Scientist: The target is an archaeal exosome protein: MGVHHLTWRVTASGLEDEILIARAISELIGSDELVEIEKTTSYYGSPIHLINATTKKNKLAIKSLAKLGNTNLDILISSLDERLDENNTLHFRIGLDELIRGDIVIVSSKDKSVKGQTKLEVYPGQSPMEEARSILKQAKVDIV

The starting antibody Fv, numbered sequentially along its heavy (H:) and light (L:) chains, is: VH: QVQLVQSGAELKKPGASVKLSCKASGYTFTSDFISWVKQATGQGLEWIGEILVASGYQYYNEKFKGRATLTADKSTSTAYMELRSLRSEDSAVYFCARVWLFKSMDIWGTGTTVTVSS VL: DIQMTQSPSSLSASVGDRVTITCKASDHSSDNVAWYQQKPGQAPRLLISGTSKLETGVPSRFSGSGTGKDYTLTISSLQPEDFATYYCQQSNGGQRTFGGGTKVEIK

Colleague: All structures and outcomes here come from a prediction model, and no binding has been measured.

Scientist: The first trial is L:H28I, in CDR-L1. The histidine rests against target Lys63 and Asp142 and hydrogen-bonds to the Asp142 backbone. What does isoleucine do?

Colleague: It is a far poorer predicted binder than the start, with no reliable placement on the target. Isoleucine's side chain cannot make that hydrogen bond, which this design may depend on.

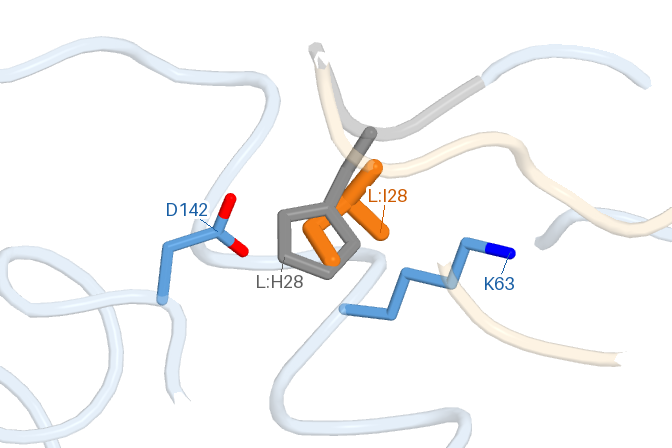
L:H28I overlaid on the earlier pose near target Lys63 and Asp142, with the old side chain gray, the new one orange and target residues blue. Throughout, dashed lines are the polar contacts of just the one model drawn; the text follows the consensus of the predictions, so the two can differ.

Scientist: Next is H:L52I+H:Y57D+L:S30R. In CDR-H2, H:Leu52 and H:Tyr57 cover target Leu20, and the tyrosine also reaches Ile100. L:Ser30 lies against target Glu27 and Gly30.

Colleague: This underperforms badly in silico, and the model cannot settle on a pose. Replacing an aromatic ring with a charge beside hydrophobic residues is a plausible cause, but the three substitutions cannot be separated.

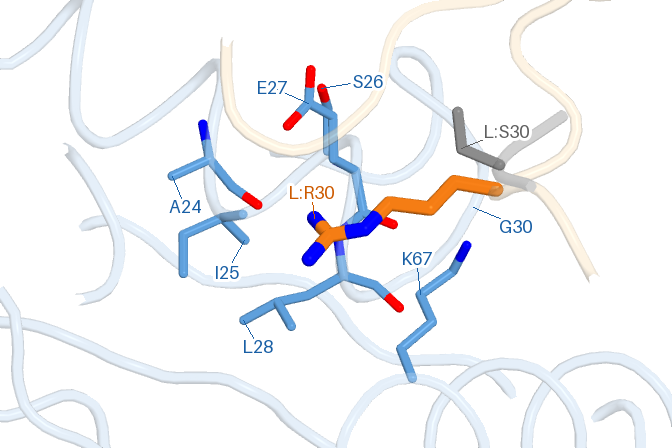
L:S30R overlaid on the earlier pose near target Glu27, Gly30 and Lys67.

Scientist: What about L:S29I? The backbone of this CDR-L1 serine hydrogen-bonds to target Lys63 and Lys67.

Colleague: It is predicted to bind much more weakly, and its docking is uncertain. Backbone bonds could in principle survive the substitution, so perhaps the branched side chain distorts the loop that presents them.

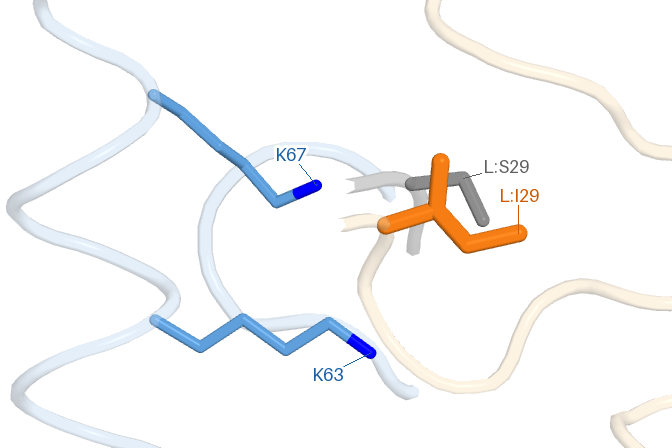
L:S29I overlaid on the earlier pose near target Lys63 and Lys67.

Scientist: Then comes H:S31D+H:L52Y+L:S30Y. H:Ser31, in CDR-H1, only grazes target Ile19. H:Leu52 sits on target Leu20, and L:Ser30 on Glu27 and Gly30.

Colleague: The result is a much poorer predicted binder without a dependable pose. The tyrosines add bulk where smaller residues already meet the target, so crowding is possible, though this trial singles out neither.

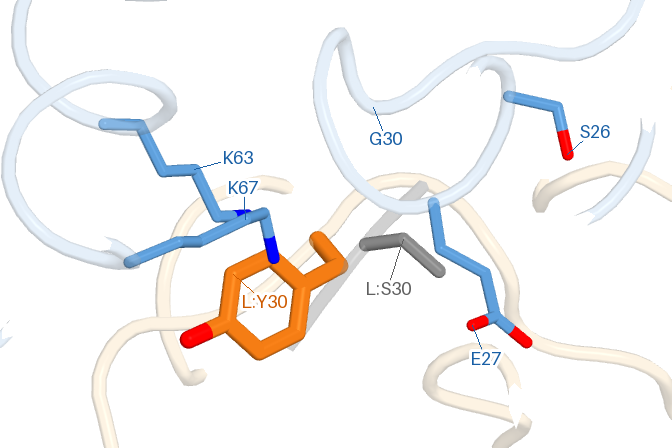
L:S30Y overlaid on the earlier pose near target Ser26, Glu27 and Gly30.

Scientist: How does H:F33K fare? That CDR-H1 ring lies against Leu20 and Arg23 on a target helix.

Colleague: In silico it underperforms by a wide margin, and no convincing complex forms. Lysine probably covers the leucine less well, and it brings a positive charge next to the arginine.

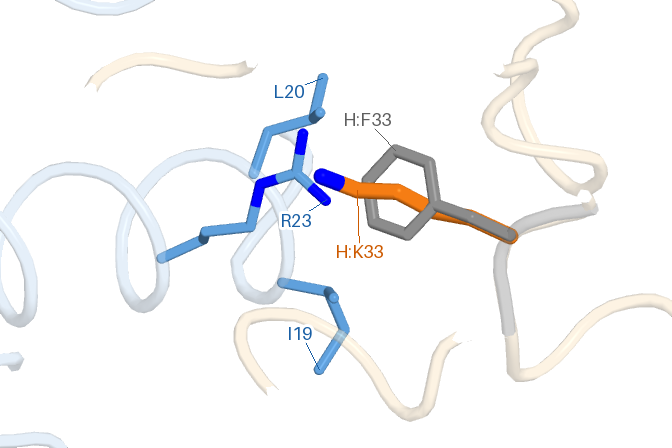
H:F33K overlaid on the earlier pose near target Ile19, Leu20 and Arg23.

Scientist: In CDR-L3, L:Gly94 makes only glancing contact with target Arg23 and Glu27. What happens with L:G94D?

Colleague: Predicted binding is far weaker, and the pose is unreliable. Aspartate might have paired with target Arg23, but Glu27 could repel it. The loop may also need glycine's flexibility or small size.

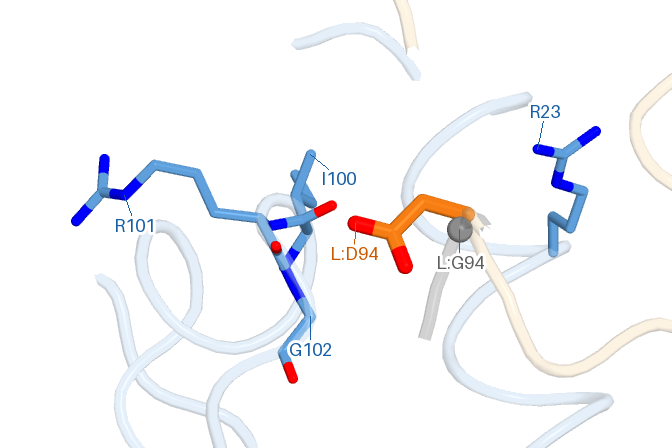
L:G94D overlaid on the earlier pose near target Arg23, Ile100 and Gly102.

Scientist: And H:L52Y+L:G93Q+L:G94R? H:Leu52 contacts target Leu20, the L:Gly93 backbone hydrogen-bonds to target Glu27, and L:Gly94 brushes target Arg23 and Glu27.

Colleague: That is a far poorer predicted binder too, with no trustworthy arrangement. Losing adjacent glycines could reshape CDR-L3, but the heavy-chain substitution might equally be responsible.

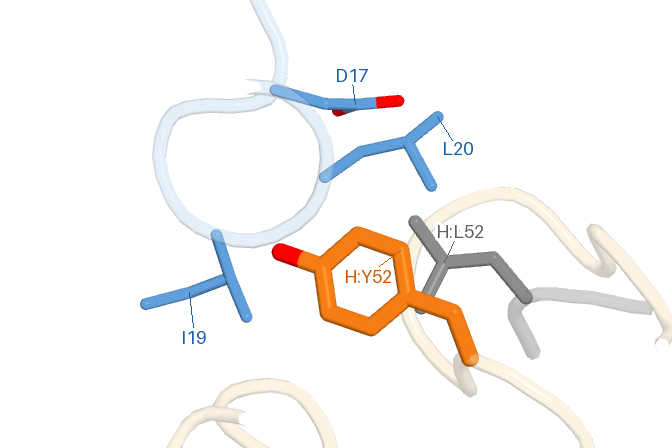
H:L52Y with target Asp17, Ile19 and Leu20.

Scientist: Take L:G93N alone, at the glycine whose backbone bonds to target Glu27.

Colleague: It underperforms heavily in silico and cannot be placed with confidence. Target Leu99 and Ile104 are nearby, so a polar amide may be a poor match for its surroundings.

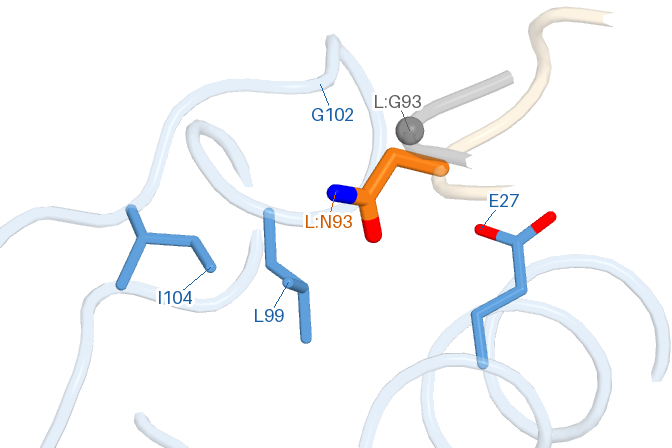
L:G93N overlaid on the earlier pose near target Glu27, Leu99, Gly102 and Ile104.

Scientist: L:G93S puts a smaller side chain on that same backbone contact with target Glu27. What is the outcome?

Colleague: This is also predicted to bind much more weakly, again without a clear pose. Both polar residues may sacrifice glycine's flexibility while offering little to the hydrophobic surface nearby. The best design so far is still the start.

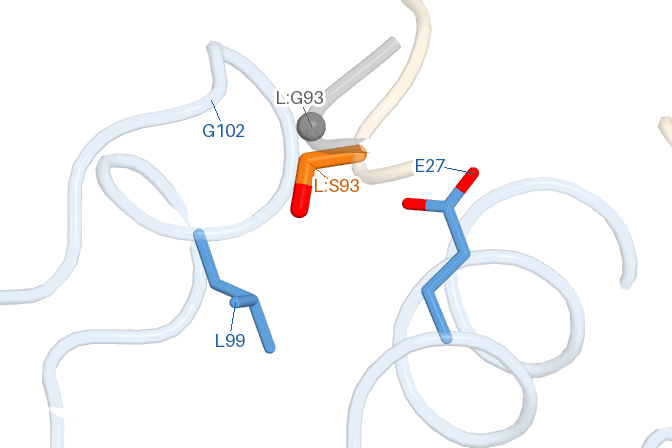
L:G93S overlaid on the earlier pose near target Glu27, Leu99 and Gly102.

Scientist: Now consider H:Y59F+H:K103R. H:Tyr59, in CDR-H2, touches target Leu20 and hydrogen-bonds to the Ile100 backbone. H:Lys103, in CDR-H3, hardly reaches target Asp32.

Colleague: The pair is a better predicted binder and becomes the best design so far. H:Arg103 lies against target Asp32 and forms a salt bridge with it. H:Phe59 keeps the contact with target Leu20 but loses the hydrogen bond, and a backbone bond between L:Asp31 and target Gly30 also goes. Arginine's broad charged group suits a carboxylate, so the bridge is the likely gain, although neither substitution is tried alone.

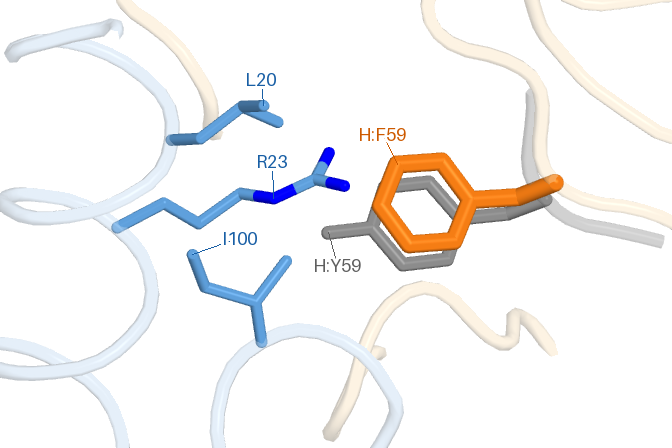
H:Y59F with target Leu20, Arg23 and Ile100.

Scientist: On that design, what does H:R103L+L:N92F+L:G93N do? H:Arg103 holds the bridge to target Asp32. In CDR-L3, L:Asn92 skims target Glu27, and the L:Gly93 backbone bonds to it.

Colleague: It underperforms severely in silico. H:Leu103 contacts target Glu27 and Asp32 and makes a backbone hydrogen bond to Asp32, but the salt bridge is gone. L:Phe92 only skims target Glu27, and L:Asn93 preserves the backbone bond. The lost charge pair could matter, as could the asparagine, which was already unfavorable alone.

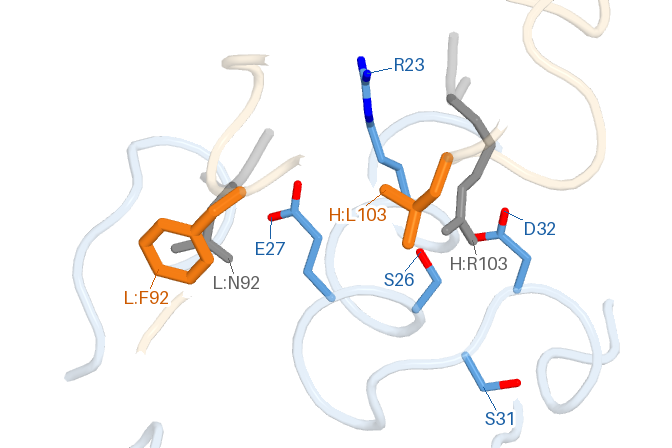
H:R103L+L:N92F with target Arg23, Glu27 and Asp32.

Scientist: What about H:L52Y by itself, replacing the leucine that meets target Leu20?

Colleague: It is a much poorer predicted binder, with no secure pose. Tyrosine may be too large for this spot, and it could have contributed to both earlier combinations that contained it.

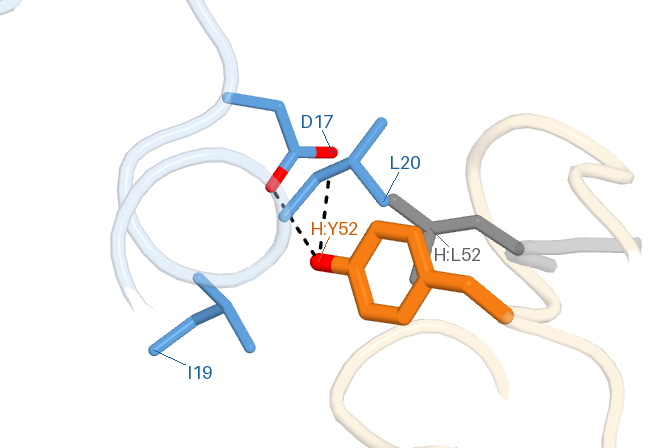
H:L52Y with target Asp17, Ile19 and Leu20.

Scientist: And L:N92F by itself, where the asparagine has just a slight contact with target Glu27?

Colleague: This one is predicted to bind more tightly, so it joins H:Y59F+H:K103R in the best design so far. The ring settles against target Glu27 and Gly102, and the added surface contact probably outweighs the loss of L:His28's hydrogen bond to the target Asp142 backbone. Its earlier appearance alongside two other substitutions hid this benefit.

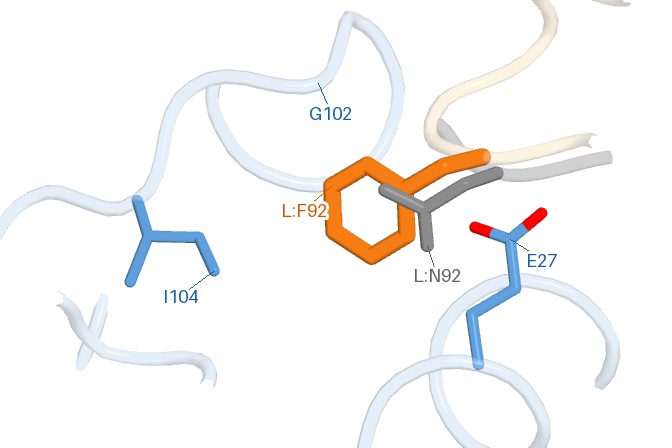
L:N92F with target Glu27, Gly102 and Ile104.

Scientist: Next is H:L52F+L:H28I+L:G94Y. H:Leu52 now contacts target Ile19 and Leu20, while L:His28 only grazes target Lys67. L:Gly94 lightly touches target Arg23, Glu27 and Ile100.

Colleague: Predicted binding is far weaker, and the model finds no reliable complex. Another ring at H:52 may crowd the target helix, and a ring at L:94 may not fit either, but the cause cannot be assigned.

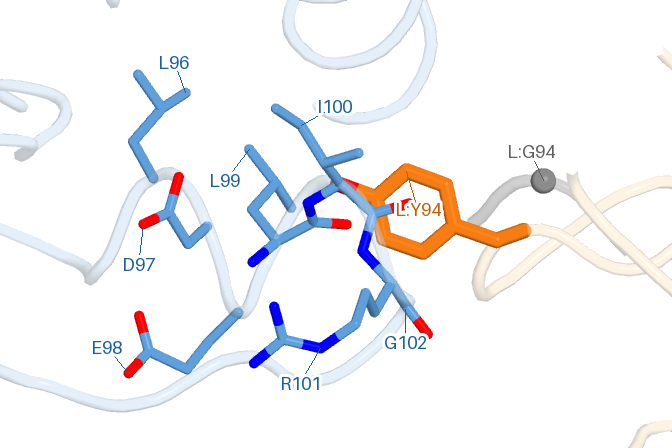
L:G94Y overlaid on the earlier pose near target Leu99, Ile100 and Gly102.

Scientist: What does L:G94Y do alone, in place of the glycine's light contacts with target Arg23, Glu27 and Ile100?

Colleague: It makes a far poorer predicted binder. The tyrosine does lie against target Arg23 and hydrogen-bond to the Leu99 backbone. However, H:Phe33 loses contact with target Ile19 and Leu20, and H:Tyr57 with Ile100. The ring seems to win local contacts by displacing the heavy chain from its hydrophobic patch.

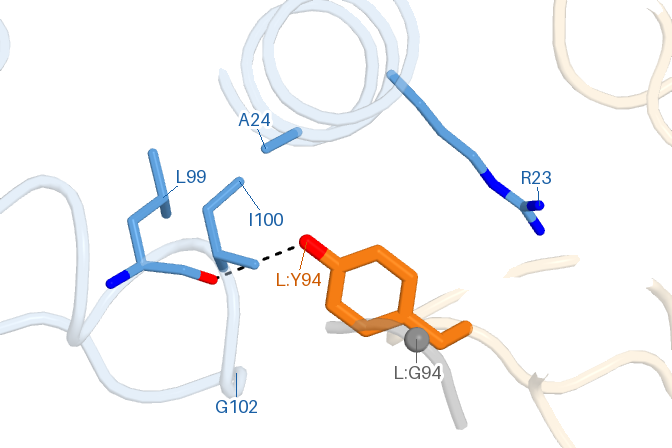
L:G94Y with target Arg23, Leu99 and Ile100.

Scientist: How about H:F59Y+L:H28I+L:G93L? H:Phe59 rests on target Leu20 and Ile100, L:His28 is marginally in touch with target Lys67, and the L:Gly93 backbone bonds to target Glu27.

Colleague: It outperforms the best design so far in silico, and all three substitutions are kept. H:Tyr59 stays on target Leu20 and regains its bond to the Ile100 backbone. L:Ile28 nestles against target Lys63, Ala66, Asp142 and Ile143. L:Leu93 keeps the backbone bond to target Glu27 while reaching Ala24, Leu99, Gly102 and Ile104. Elsewhere, L:Asp31 gains contact with target Lys63, the framework L:Gly68 backbone bonds to that lysine, and L:Lys69 bonds to the target Ile143 backbone.

Leucine plausibly suits a hydrophobic patch that the polar residues at L:93 did not. Isoleucine at L:28 may be acceptable now because the histidine had already lost its hydrogen bond. No substitution is isolated on this background, so the credit belongs to the set.

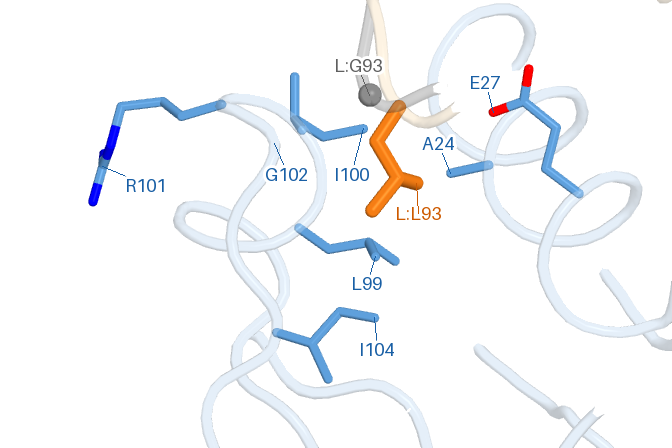
L:G93L with target Ala24, Glu27, Leu99, Gly102 and Ile104.

Scientist: Which design is best overall?

Colleague: That last one, a far better predicted binder than the start, with a confidently modelled interface. It carries H:K103R+L:H28I+L:N92F+L:G93L, with H:59 back to its original tyrosine.

Its sequence is: VH: QVQLVQSGAELKKPGASVKLSCKASGYTFTSDFISWVKQATGQGLEWIGEILVASGYQYYNEKFKGRATLTADKSTSTAYMELRSLRSEDSAVYFCARVWLFRSMDIWGTGTTVTVSS VL: DIQMTQSPSSLSASVGDRVTITCKASDISSDNVAWYQQKPGQAPRLLISGTSKLETGVPSRFSGSGTGKDYTLTISSLQPEDFATYYCQQSFLGQRTFGGGTKVEIK

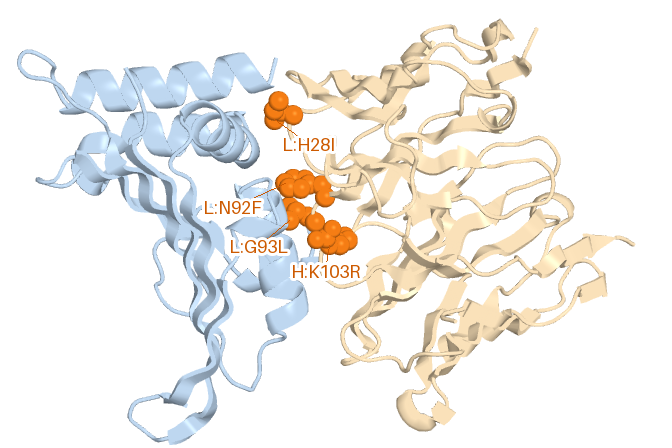
The whole final complex, with the target pale blue, the binder pale orange and side chains that differ from the start as orange spheres.

Scientist: So what does this target want from a binder?

Colleague: The predictions favor hydrophobic cover for target Ile19, Leu20 and Ile100, supplied by H:Phe33, H:Leu52, H:Tyr57 and H:Tyr59. H:Phe102 adds a ring against the same helix around target Ala22 and Arg23. On the light chain, they favor an aromatic at L:92 beside target Glu27 and, as part of a combination, aliphatic residues at L:93 near target Leu99 and Ile104 and at L:28 near target Ala66 and Ile143.

Complementary charges surround these contacts in the model: H:Arg103 pairs with target Asp32, H:Glu50 with Arg23, L:Asp31 with Lys63 and Lys67, and L:Lys53 with Glu33.

The predictions argue for keeping glycine at L:94 and serine at L:29, and for avoiding lysine at H:33, tyrosine at H:52 and small polar side chains at L:93. They also warn that context matters, since isoleucine at L:28 is strongly disfavored in the starting design yet belongs to the best one.